# Swaps in a nanobody against an Rha family transcriptional regulator

Target, an Rha family transcriptional regulator: MSGLDKAITAAGGKRRLALALNIKPSSLSRWIHKYQGQVPPKRVIQVYEATGITPHELRPDLHPNPTSGLPENDTATAQKESD

Starting nanobody binder, numbered sequentially along its chain: EVQLVESGGGLVQPGGSLRLSCAASGFTFSNYFMSWVRQAPGKGLEWIGRIGLFGFTVYNPSLKSLVTISRDNSKNTLYLQMNSLRAEDTATYYCARVRRGVILDVFGGIHALDYWGQGTTVTVSS

Co-folded model of the target and the binder:
């Protein structure tokens, strides 16, 4: 299961993901069929910001650390900041 | 304590433009995706869009041509620019913070918004 497959699932389909990324559906099909189902390196952050699928999950070869490309673990701090 | 305070609402004529601001405090603003949501009188919540850490935006497709979301991390401020306003754009506009570590609906994700401002009201009328 590739990171691109996770992103497509999160979006609810290839067409919806392509619309969210502001790219043509043919560009997304090229990622699937010619890029061996990999998100191109320059698109990793855009896909993360569209879907919440982390850079590590999208391209573990480029982001081998699970928190690579993310801010520090602010989720725990933010929860403690609520009433 | 997380606080989001919207401002810039008011009365505007049809065809007009308006920029809303959202002042954020109590958290590291630059670490969070941020969102705008609106609620017309007597209607449900309508998601407007989201902006990521590096400025990538996703918009409600039905509103895409009317709105622009931006952020200034040095001022801890989120912005919503609205153009060509119509009567149906009359609503209370809310700034909201996106919870980290969740999978997002690419065109929505109201369920992922953990802190909301009090809202600012925009009325589009002649």
């Amino acid at each position: 299961m590739s990171g691109l497959d996770k992103a497509i699932t999160a979006a609810g389909g290839k067409r919806r993901l392509a619309l969210a990324l502001n790219i043509k559906p043919s560009s997304l099909s090229r990622w699937i069929h010619k890029y061996q189902g990999q998100v191109p390196p320059k698109r990793v952050i855009q896909v993360y910001e569209a879907t919440g699928i982390t850079p590590h999950e999208l391209r573990p070869d480029l982001h081998p650390n699970p928190t690579s490309g993310l801010p520090e673990n602010d989720t725990a701090t933010a929860q403690k900041e609520s009433d | 304590e997380v606080q989001l305070v919207e401002s810039g609402g008011g009365l505007v004529q049809p065809g007009g433009s308006l920029r809303l601001s959202c002042a954020a405090s109590g958290f590291t603003f630059s670490n969070y995706f941020m969102s705008w949501v609106r609620q017309a009188p007597g209607k449900g919540l309508e998601w407007i869009g989201r902006i990521g850490l590096f400025g990538f935006t996703v918009y409600n497709p039905s509103l895409k041509s009317l709105v622009t979301i931006s952020r200034d991390n040095s001022k801890n401020t989120l912005y919503l620019q609205m153009n060509s306003l119509r009567a149906e754009d009359t609503a209370t506009y809310y700034c909201a913070r996106v919870r980290r570590g969740v999978i997002l609906d690419v065109f929505g994700g109201i369920h992922a918004l953990d802190y909301w401002g009090q809202g600012t009201t925009v009325t589009v009328s002649s």

All structures and effects on binding described here were computed, and none was tested by experiment.

## Design 1: F56R/D105G

In the starting binder, Phe56 of CDR2 lay against target Leu21, Gln46 and Glu49, and Asp105 of CDR3 formed a salt bridge with target Arg16. The predicted outcome of F56R/D105G was a large loss of affinity. No reliable complex emerged. Losing an aromatic surface, a charge pair or both could have been responsible.

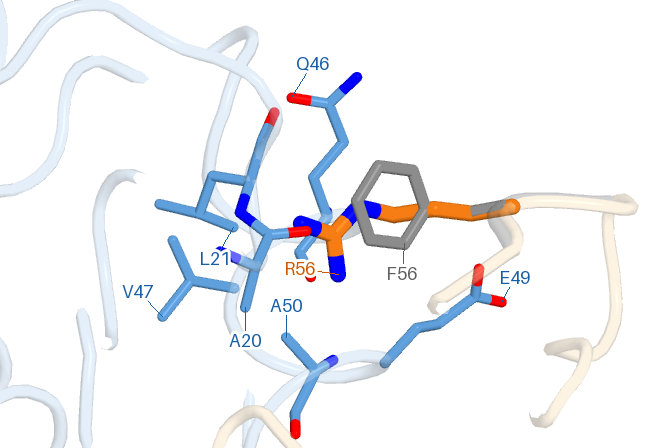
F56R (old side chain gray, new orange) overlaid on the earlier pose, with target residues including Leu21, Gln46 and Glu49 in blue. Each close-up shows one of several predicted models, with close polar atoms joined by dashes; the discussion ignores those that don't recur across predictions.

## Design 2: G52D/R100T

Binder Gly52 grazed target Glu49, while binder Arg100 hydrogen-bonded to the backbone of target Glu72 and leaned on Asp74. As modeled, G52D/R100T appeared to impair binding severely. The binder could not be placed with confidence. Aspartate may have been repelled by target Glu49, and threonine lacked arginine's reach and charge.

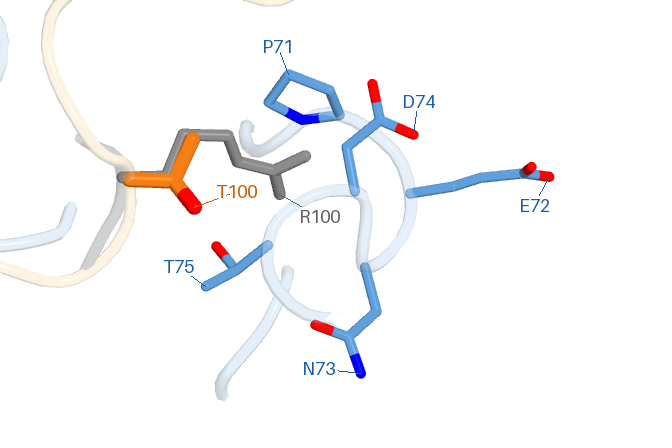
R100T overlaid on the earlier pose, near target Glu72 and Asp74.

## Design 3: R50Q/F107V

Binder Arg50 donated a hydrogen bond to the backbone of target Ala50, and binder Phe107 covered target Arg16, Leu19 and Ala20. Next to the incumbent, still the starting design, R50Q/F107V was predicted to bind far worse. Its position on the target was uncertain. Both swaps shortened a side chain, perhaps leaving these helical residues out of reach.

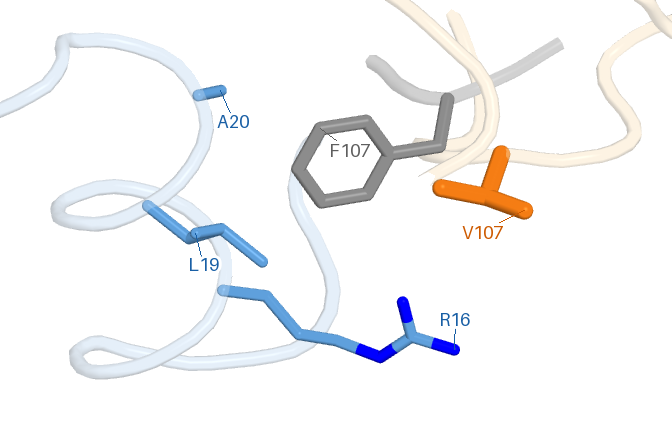
F107V beside target Arg16, Leu19 and Ala20.

## Design 4: T28V/F54Q

Binder Thr28 in CDR1 only brushed target Asp74. Binder Phe54 rested on target Ile45 and Glu49, its backbone hydrogen-bonded to the latter. The predicted outcome of T28V/F54Q was a gain of affinity, and it became the incumbent.

Val28 remained marginal, while Gln54 kept the Ile45 contact and the backbone bond. Binder Tyr32 gained a hydrogen bond to target Asp74, and binder Phe56 traded target Leu21 for Ile45, losing its backbone bond to Glu49. A polar amide may have suited the acidic neighborhood, but neither swap was isolated.

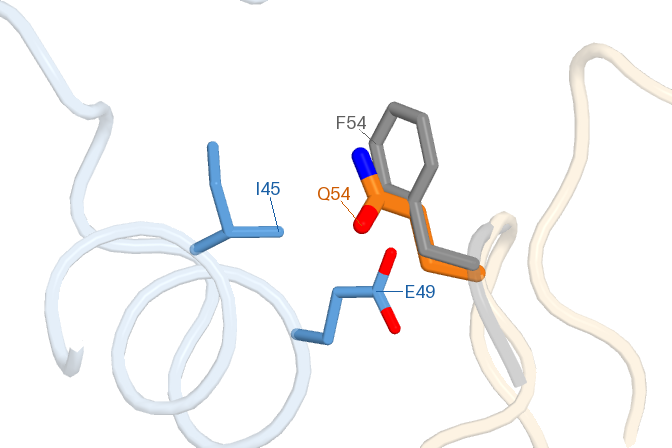
F54Q with target Ile45 and Glu49.

## Design 5: Y32H/L53P/A112E

Binder Tyr32 hydrogen-bonded to target Asp74, binder Leu53 touched target Pro71 and bonded through its backbone to Glu49, and binder Ala112 had no lasting contact. In the model, Y32H/L53P/A112E appeared to leave binding about unchanged, so the incumbent stayed.

His32 and Glu112 made no steady contact. Pro53, having no amide hydrogen to donate, simply rested against target Glu49. That glutamate also gained contact with binder Gln54 and a bond from the backbone of binder Phe56, so gains and losses may have canceled.

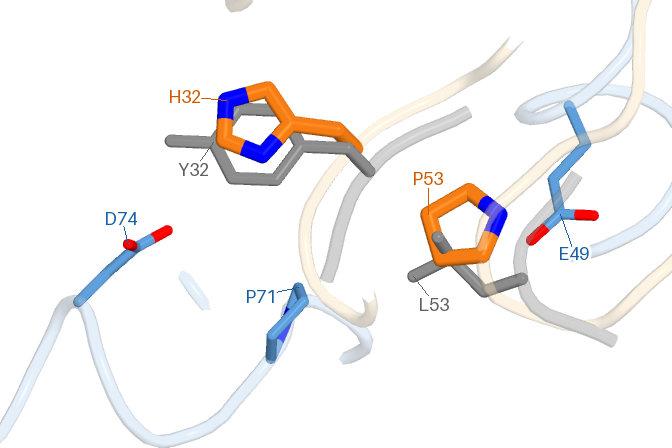
L53P and Y32H with target Glu49, Pro71 and Asp74.

## Design 6: F33H/R50G/V106N

Binder Phe33 lay on target Tyr48 and Glu49, binder Arg50 held the backbone of target Ala50, and binder Val106 nestled among target Ala11, Ala20 and Thr51. Beside the incumbent, F33H/R50G/V106N was expected to bind far worse. No dependable arrangement was found, plausibly because two nonpolar contact residues turned polar while a hydrogen-bonding side chain vanished.

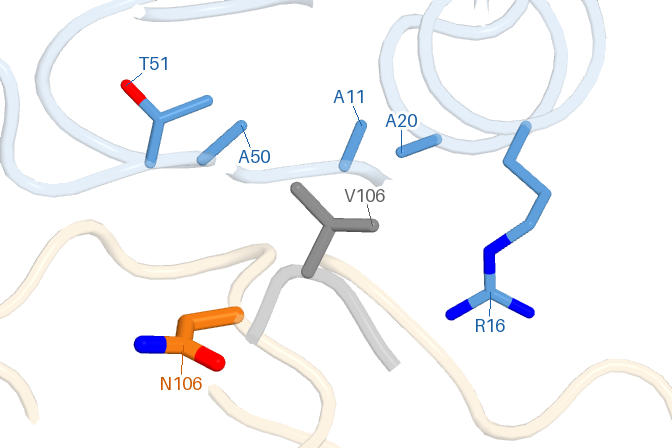
V106N superimposed on the earlier pose, among target Ala11, Ala20 and Thr51.

## Design 7: V28T/G52S/Q54M

Binder Val28 and Gly52 skimmed target Asp74 and Glu49 respectively, and binder Gln54 engaged target Ile45 and Glu49. The prediction for V28T/G52S/Q54M was a steep loss of affinity. There was no trustworthy complex to inspect. This loss and design 2 both involved a side chain at binder position 52, hinting that there was little room for one.

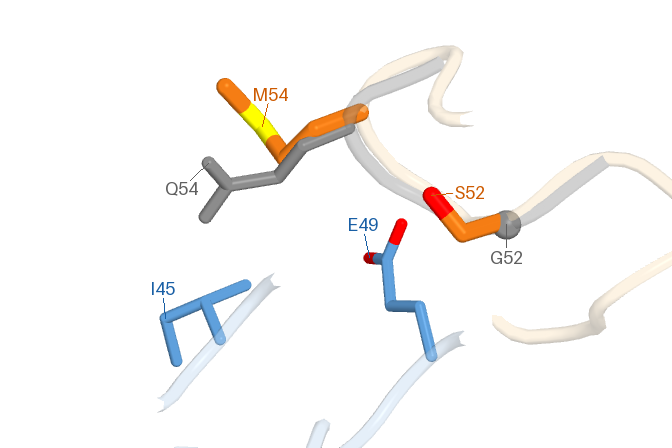
Q54M and G52S overlaid on the earlier pose, by target Ile45 and Glu49.

## Design 8: V28T/V106T

Binder Val28 hardly reached target Asp74, whereas binder Val106 sat against target Ala11, Ala20 and Thr51. When modeled, V28T/V106T appeared to weaken binding greatly. No convincing placement resulted. Threonine nearly matches valine in shape, so polarity was the likelier problem. The starting design had docked with Thr28, which cast more suspicion on a hydroxyl at 106, facing the target's alanines.

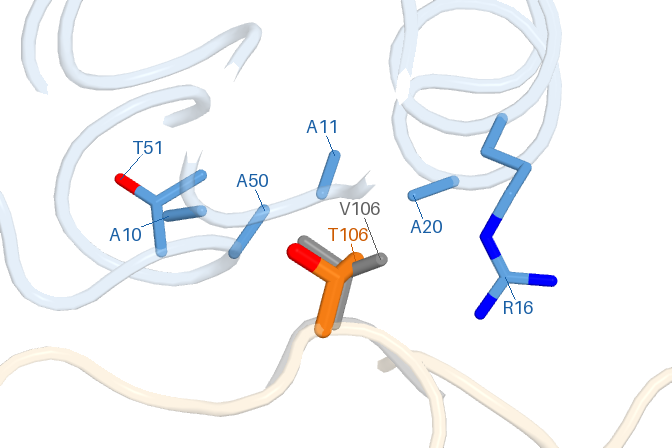
V106T among target Ala11, Ala20 and Thr51.

## Design 9: Y32H/A112E

Binder Tyr32 touched and hydrogen-bonded to target Asp74, and binder Ala112 had no steady partner. Compared with the incumbent, Y32H/A112E was predicted to bind better, and both swaps were carried forward.

His32 preserved both interactions with Asp74, while Glu112 stayed out of contact. Binder Val28 added a backbone hydrogen bond to target Asp74, and binder Gln54 settled against target Glu49. A firmer hold on Asp74 may have helped. Design 5 differed only by L53P, so proline had apparently offset the benefit there.

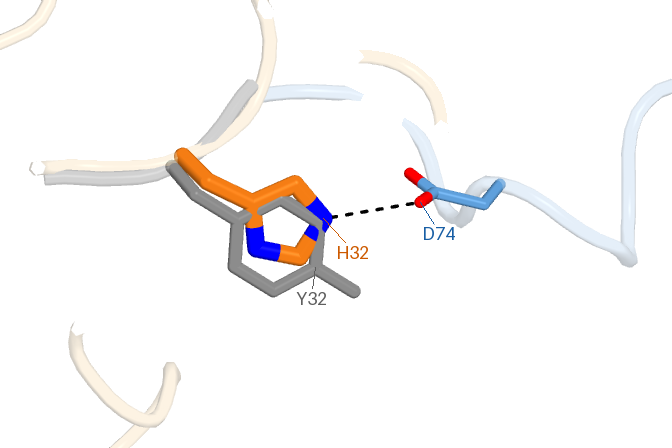
Y32H beside target Asp74.

## Design 10: V28T/D105P/V106P

Binder Val28 now engaged target Asp74, binder Asp105 paired with target Arg16, and binder Val106 occupied the target's alanine-rich patch. The computed outcome of V28T/D105P/V106P was a large drop in affinity.

Thr28 kept its hold on Asp74 and added a hydrogen bond. Pro105, however, gave up the salt bridge, Pro106 retained only target Ala11, and binder Ile103 and Leu104 slipped off target Ala10 and Gly52. Consecutive prolines probably bent CDR3 out of its fit.

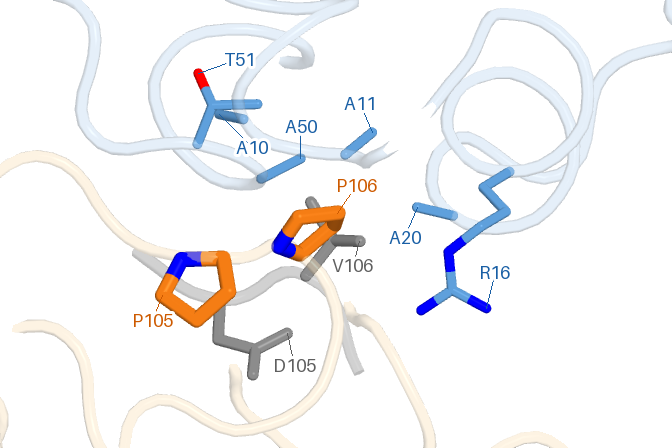
V106P and D105P with target Ala11, Arg16, Ala20 and Thr51.

## Design 11: V58I/R100P

Binder Val58 touched target Ala20 and Ala50. Binder Arg100 hydrogen-bonded to target Asn73 and the backbone of Pro71 and Glu72, and formed a salt bridge with Asp74. As modeled, V58I/R100P appeared to impair binding. Ile58 kept the same partners, but Pro100 had none, and binder Gln54 no longer lay against target Glu49. Losing arginine's polar network was the likelier cause.

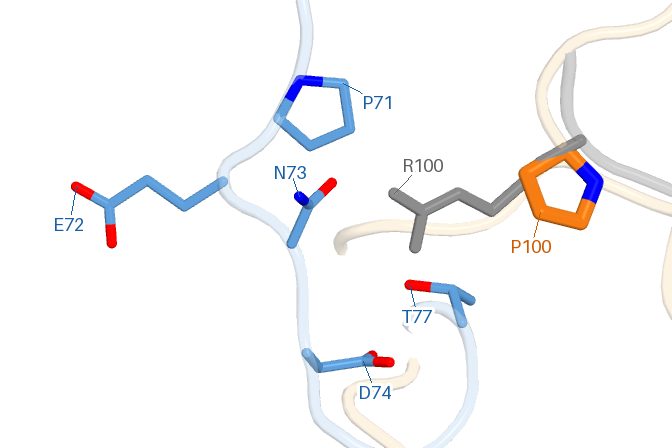
R100P along target Pro71, Glu72, Asn73 and Asp74.

## Design 12: V28T/R100L/V106L

Binder Val28 and Arg100 both engaged target Asp74, the arginine also holding the preceding loop, while binder Val106 filled the alanine-rich patch. Next to the incumbent, V28T/R100L/V106L was predicted to bind much worse.

Thr28 disengaged, and Leu100 merely leaned on Asp74. Leu106 reached target Arg16 and Ala50 but left Thr51, and the salt bridge from binder Asp105 to Arg16 disappeared. Binder Asn31 and Lys64 also lost hydrogen bonds. Extra bulk at 106 may have compounded the loss of the arginine.

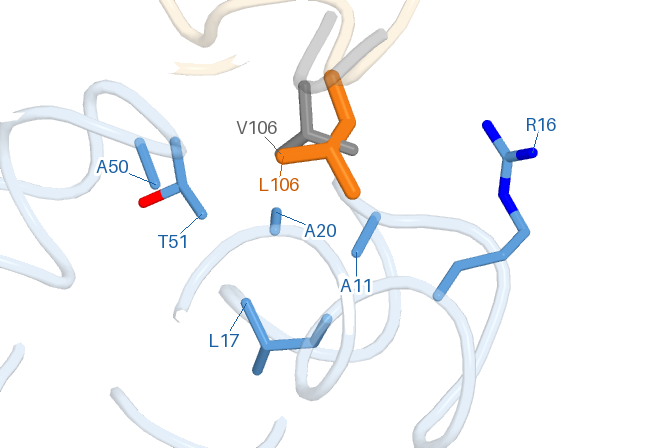
V106L among target Ala11, Arg16, Ala20 and Ala50.

## Design 13: F33Y/Q54L

Binder Phe33 contacted target Tyr48 and Glu49, and binder Gln54 met Ile45 and Glu49 on the same target helix. The predicted outcome of F33Y/Q54L was a large loss of affinity. The binding geometry was unresolved. The added hydroxyl may have crowded the helix, or leucine may have suited the acidic surroundings less well than glutamine.

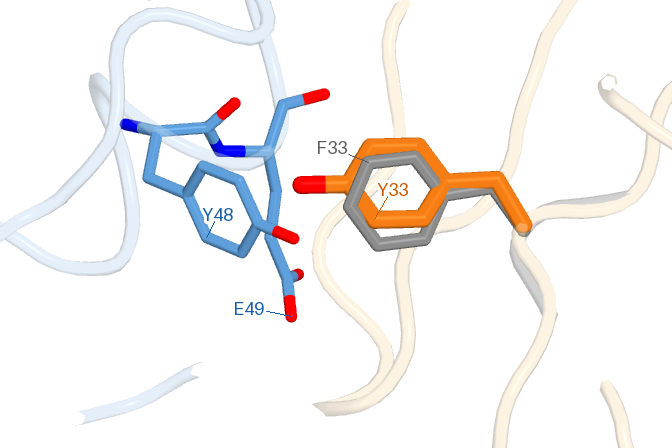
F33Y superimposed on the earlier pose, against target Tyr48 and Glu49.

## Design 14: L53P/V102A/G108D

Binder Leu53 touched target Pro71 and made a backbone bond to Glu49. Binder Val102 grazed target Thr51 and Gly52, and binder Gly108 had no lasting contact. In the model, L53P/V102A/G108D appeared to enhance binding, and it became the incumbent.

Pro53 kept Pro71 but lost the bond, and neither Ala102 nor Asp108 steadily touched the target. Binder Val28 reached target Thr77, binder Asn31 shifted from target Pro71 onto Glu72, and binder Lys64 switched its hydrogen bond from target Asn22 to the Leu19 backbone. These contacts did not clearly explain the gain, particularly as proline had not helped in design 5.

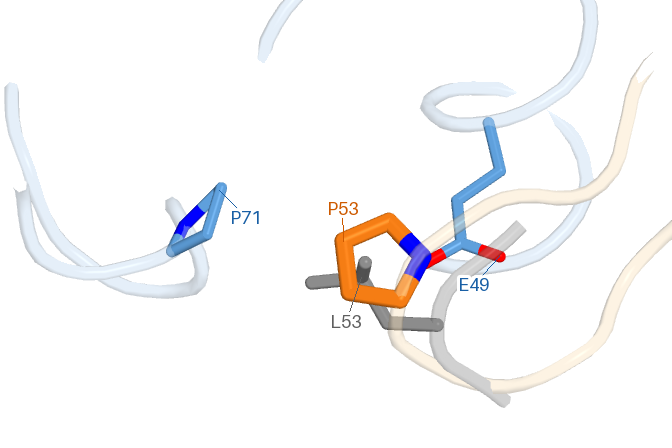
L53P with target Glu49 and Pro71.

## Design 15: R50V/P53D

Binder Arg50 bonded to the backbone of target Ala50, and binder Pro53 rested on target Pro71. Against the incumbent, R50V/P53D was expected to bind far worse. No credible complex formed. Valine's side chain could not supply the hydrogen bond, and aspartate probably brought an unwelcome negative charge near target Glu49.

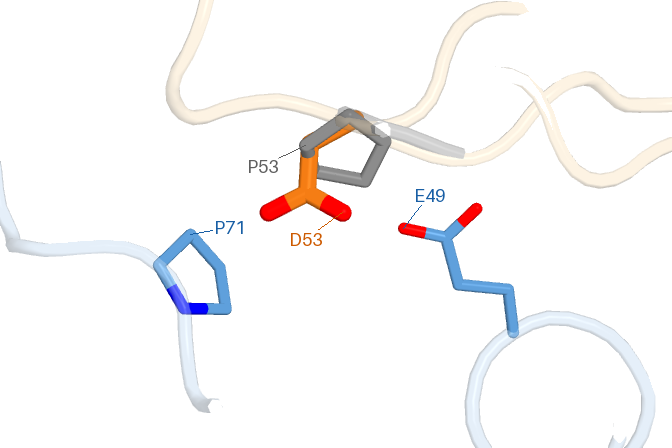
P53D overlaid on the earlier pose, near target Glu49 and Pro71.

## Design 16: V28T/P53L/Q54F

Binder Val28 touched target Asp74 and Thr77, binder Pro53 met target Pro71, and binder Gln54 lay on target Ile45 and Glu49. For V28T/P53L/Q54F, which restored their starting identities, the prediction was a large loss of affinity.

Leu53 and Phe54 recovered their original contacts, but Thr28 scarcely reached Asp74, and binder Asn31 lost its hydrogen bonds to target Asp74 and Thr77. The cost seemed to lie in a loosened CDR1, though any of the swaps could have caused it.

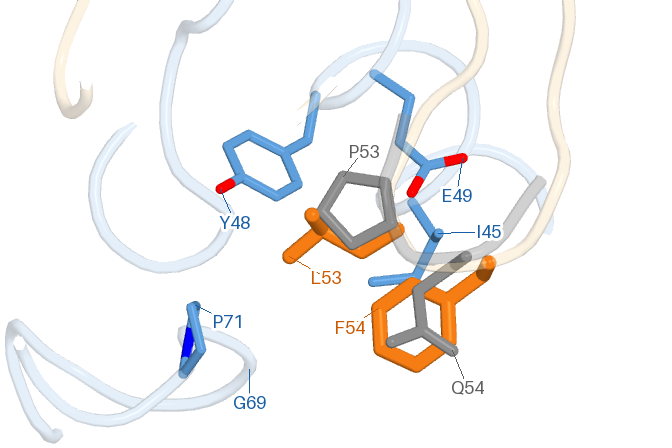
Q54F and P53L with target Ile45, Glu49 and Pro71.

## Design 17: N31F/F107M

Binder Asn31 hydrogen-bonded to target Asp74, Thr77 and the Glu72 backbone, and binder Phe107 spanned target Arg16, Leu19 and Ala20. When modeled, N31F/F107M appeared to impair binding sharply. No placement was reliable. Phenylalanine could not reproduce asparagine's side-chain bonds, and flexible methionine may have replaced a flat ring poorly.

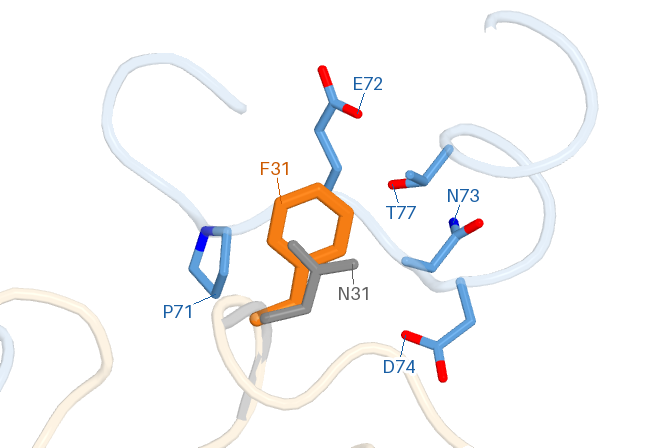
N31F superimposed on the earlier pose, by target Glu72, Asp74 and Thr77.

## Design 18: F33L/P53S

Binder Phe33 lay against target Tyr48 and Glu49, and binder Pro53 against target Pro71. Beside the incumbent, F33L/P53S was predicted to bind far worse.

Leu33 kept only Glu49. Ser53 left Pro71 and bonded to Glu49 through both backbone and side chain, while binder Val28 and Asn31 lost target Thr77. The new hydrogen bonds apparently could not repay the lost ring contacts and weaker CDR1 hold.

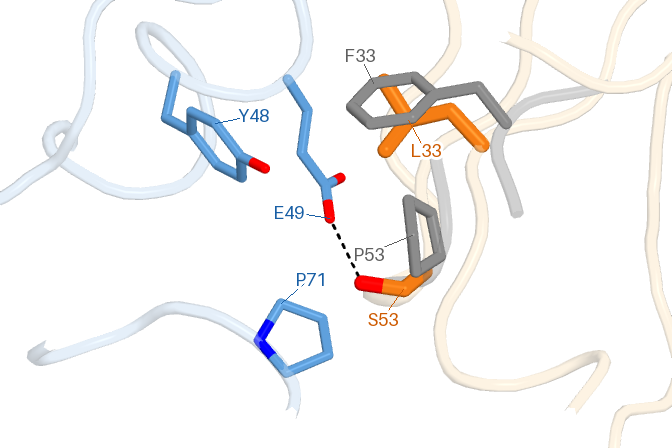
F33L and P53S with target Tyr48, Glu49 and Pro71.

## Design 19: H32Y/P53L/R100L

Binder His32 bonded to target Asp74, binder Pro53 touched target Pro71, and binder Arg100 held the backbone of target Pro71 and Glu72. The computed outcome of H32Y/P53L/R100L was a large loss of affinity.

Leu53 regained its backbone bond to target Glu49, but Tyr32 had no steady partner and Leu100 only rested on Asp74. Stripping hydrogen bonds from this polar stretch of the target was the probable cause.

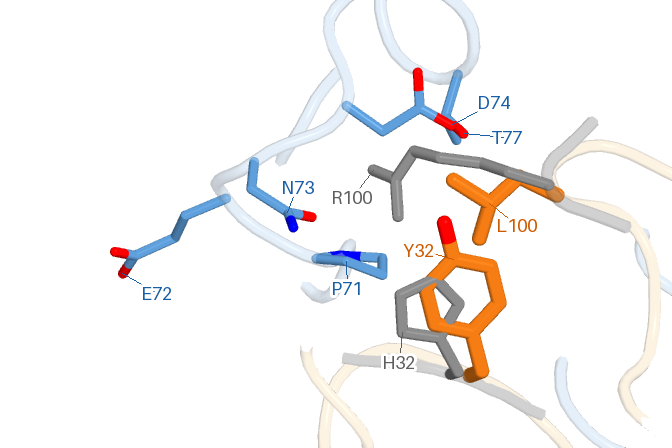
R100L and H32Y near target Pro71, Glu72 and Asp74.

## What the predictions favored

Design 14 was the best overall, carrying T28V/Y32H/L53P/F54Q/V102A/G108D/A112E. It had a confidently modeled interface and was predicted to bind far better than the start.

Its sequence: EVQLVESGGGLVQPGGSLRLSCAASGFVFSNHFMSWVRQAPGKGLEWIGRIGPQGFTVYNPSLKSLVTISRDNSKNTLYLQMNSLRAEDTATYYCARVRRGAILDVFDGIHELDYWGQGTTVTVSS

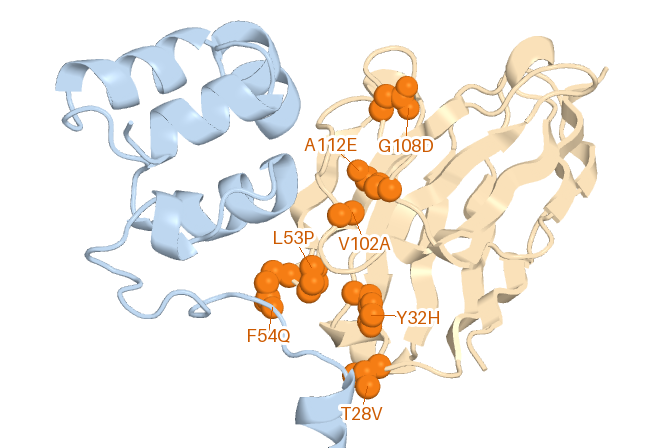
The whole final complex, with the target pale blue, the binder pale orange and side chains that differ from the start as orange spheres.

Because swaps came in groups, the preferences at individual positions were inferences. Along the target's acidic stretch from Pro71 to Thr77, the predictions favored hydrogen-bond donors, namely binder Asn31, His32 and Arg100, flanked by compact, nonpolar Val28 and, depending on context, Pro53.

On the target helix from Ile45 to Thr51, they favored aromatic binder Phe33 and Phe56, polar Gln54, a long donor in Arg50, and glycine at 52, with the backbone of binder residues 54 and 56 bonding to target Glu49. Around target Ala11 and Ala20, they favored small, nonpolar binder Val106 beside the ring of Phe107. Binder Asp105 was retained too, although its salt bridge was not among the final contacts.

The predictions argued against polarity, extra bulk or proline at binder position 106, against replacing the contacting arginines or Phe33, Phe56 and Phe107, and against acidic side chains near target Glu49. The acids they accepted, binder Asp108 and Glu112, made no steady contact with the target.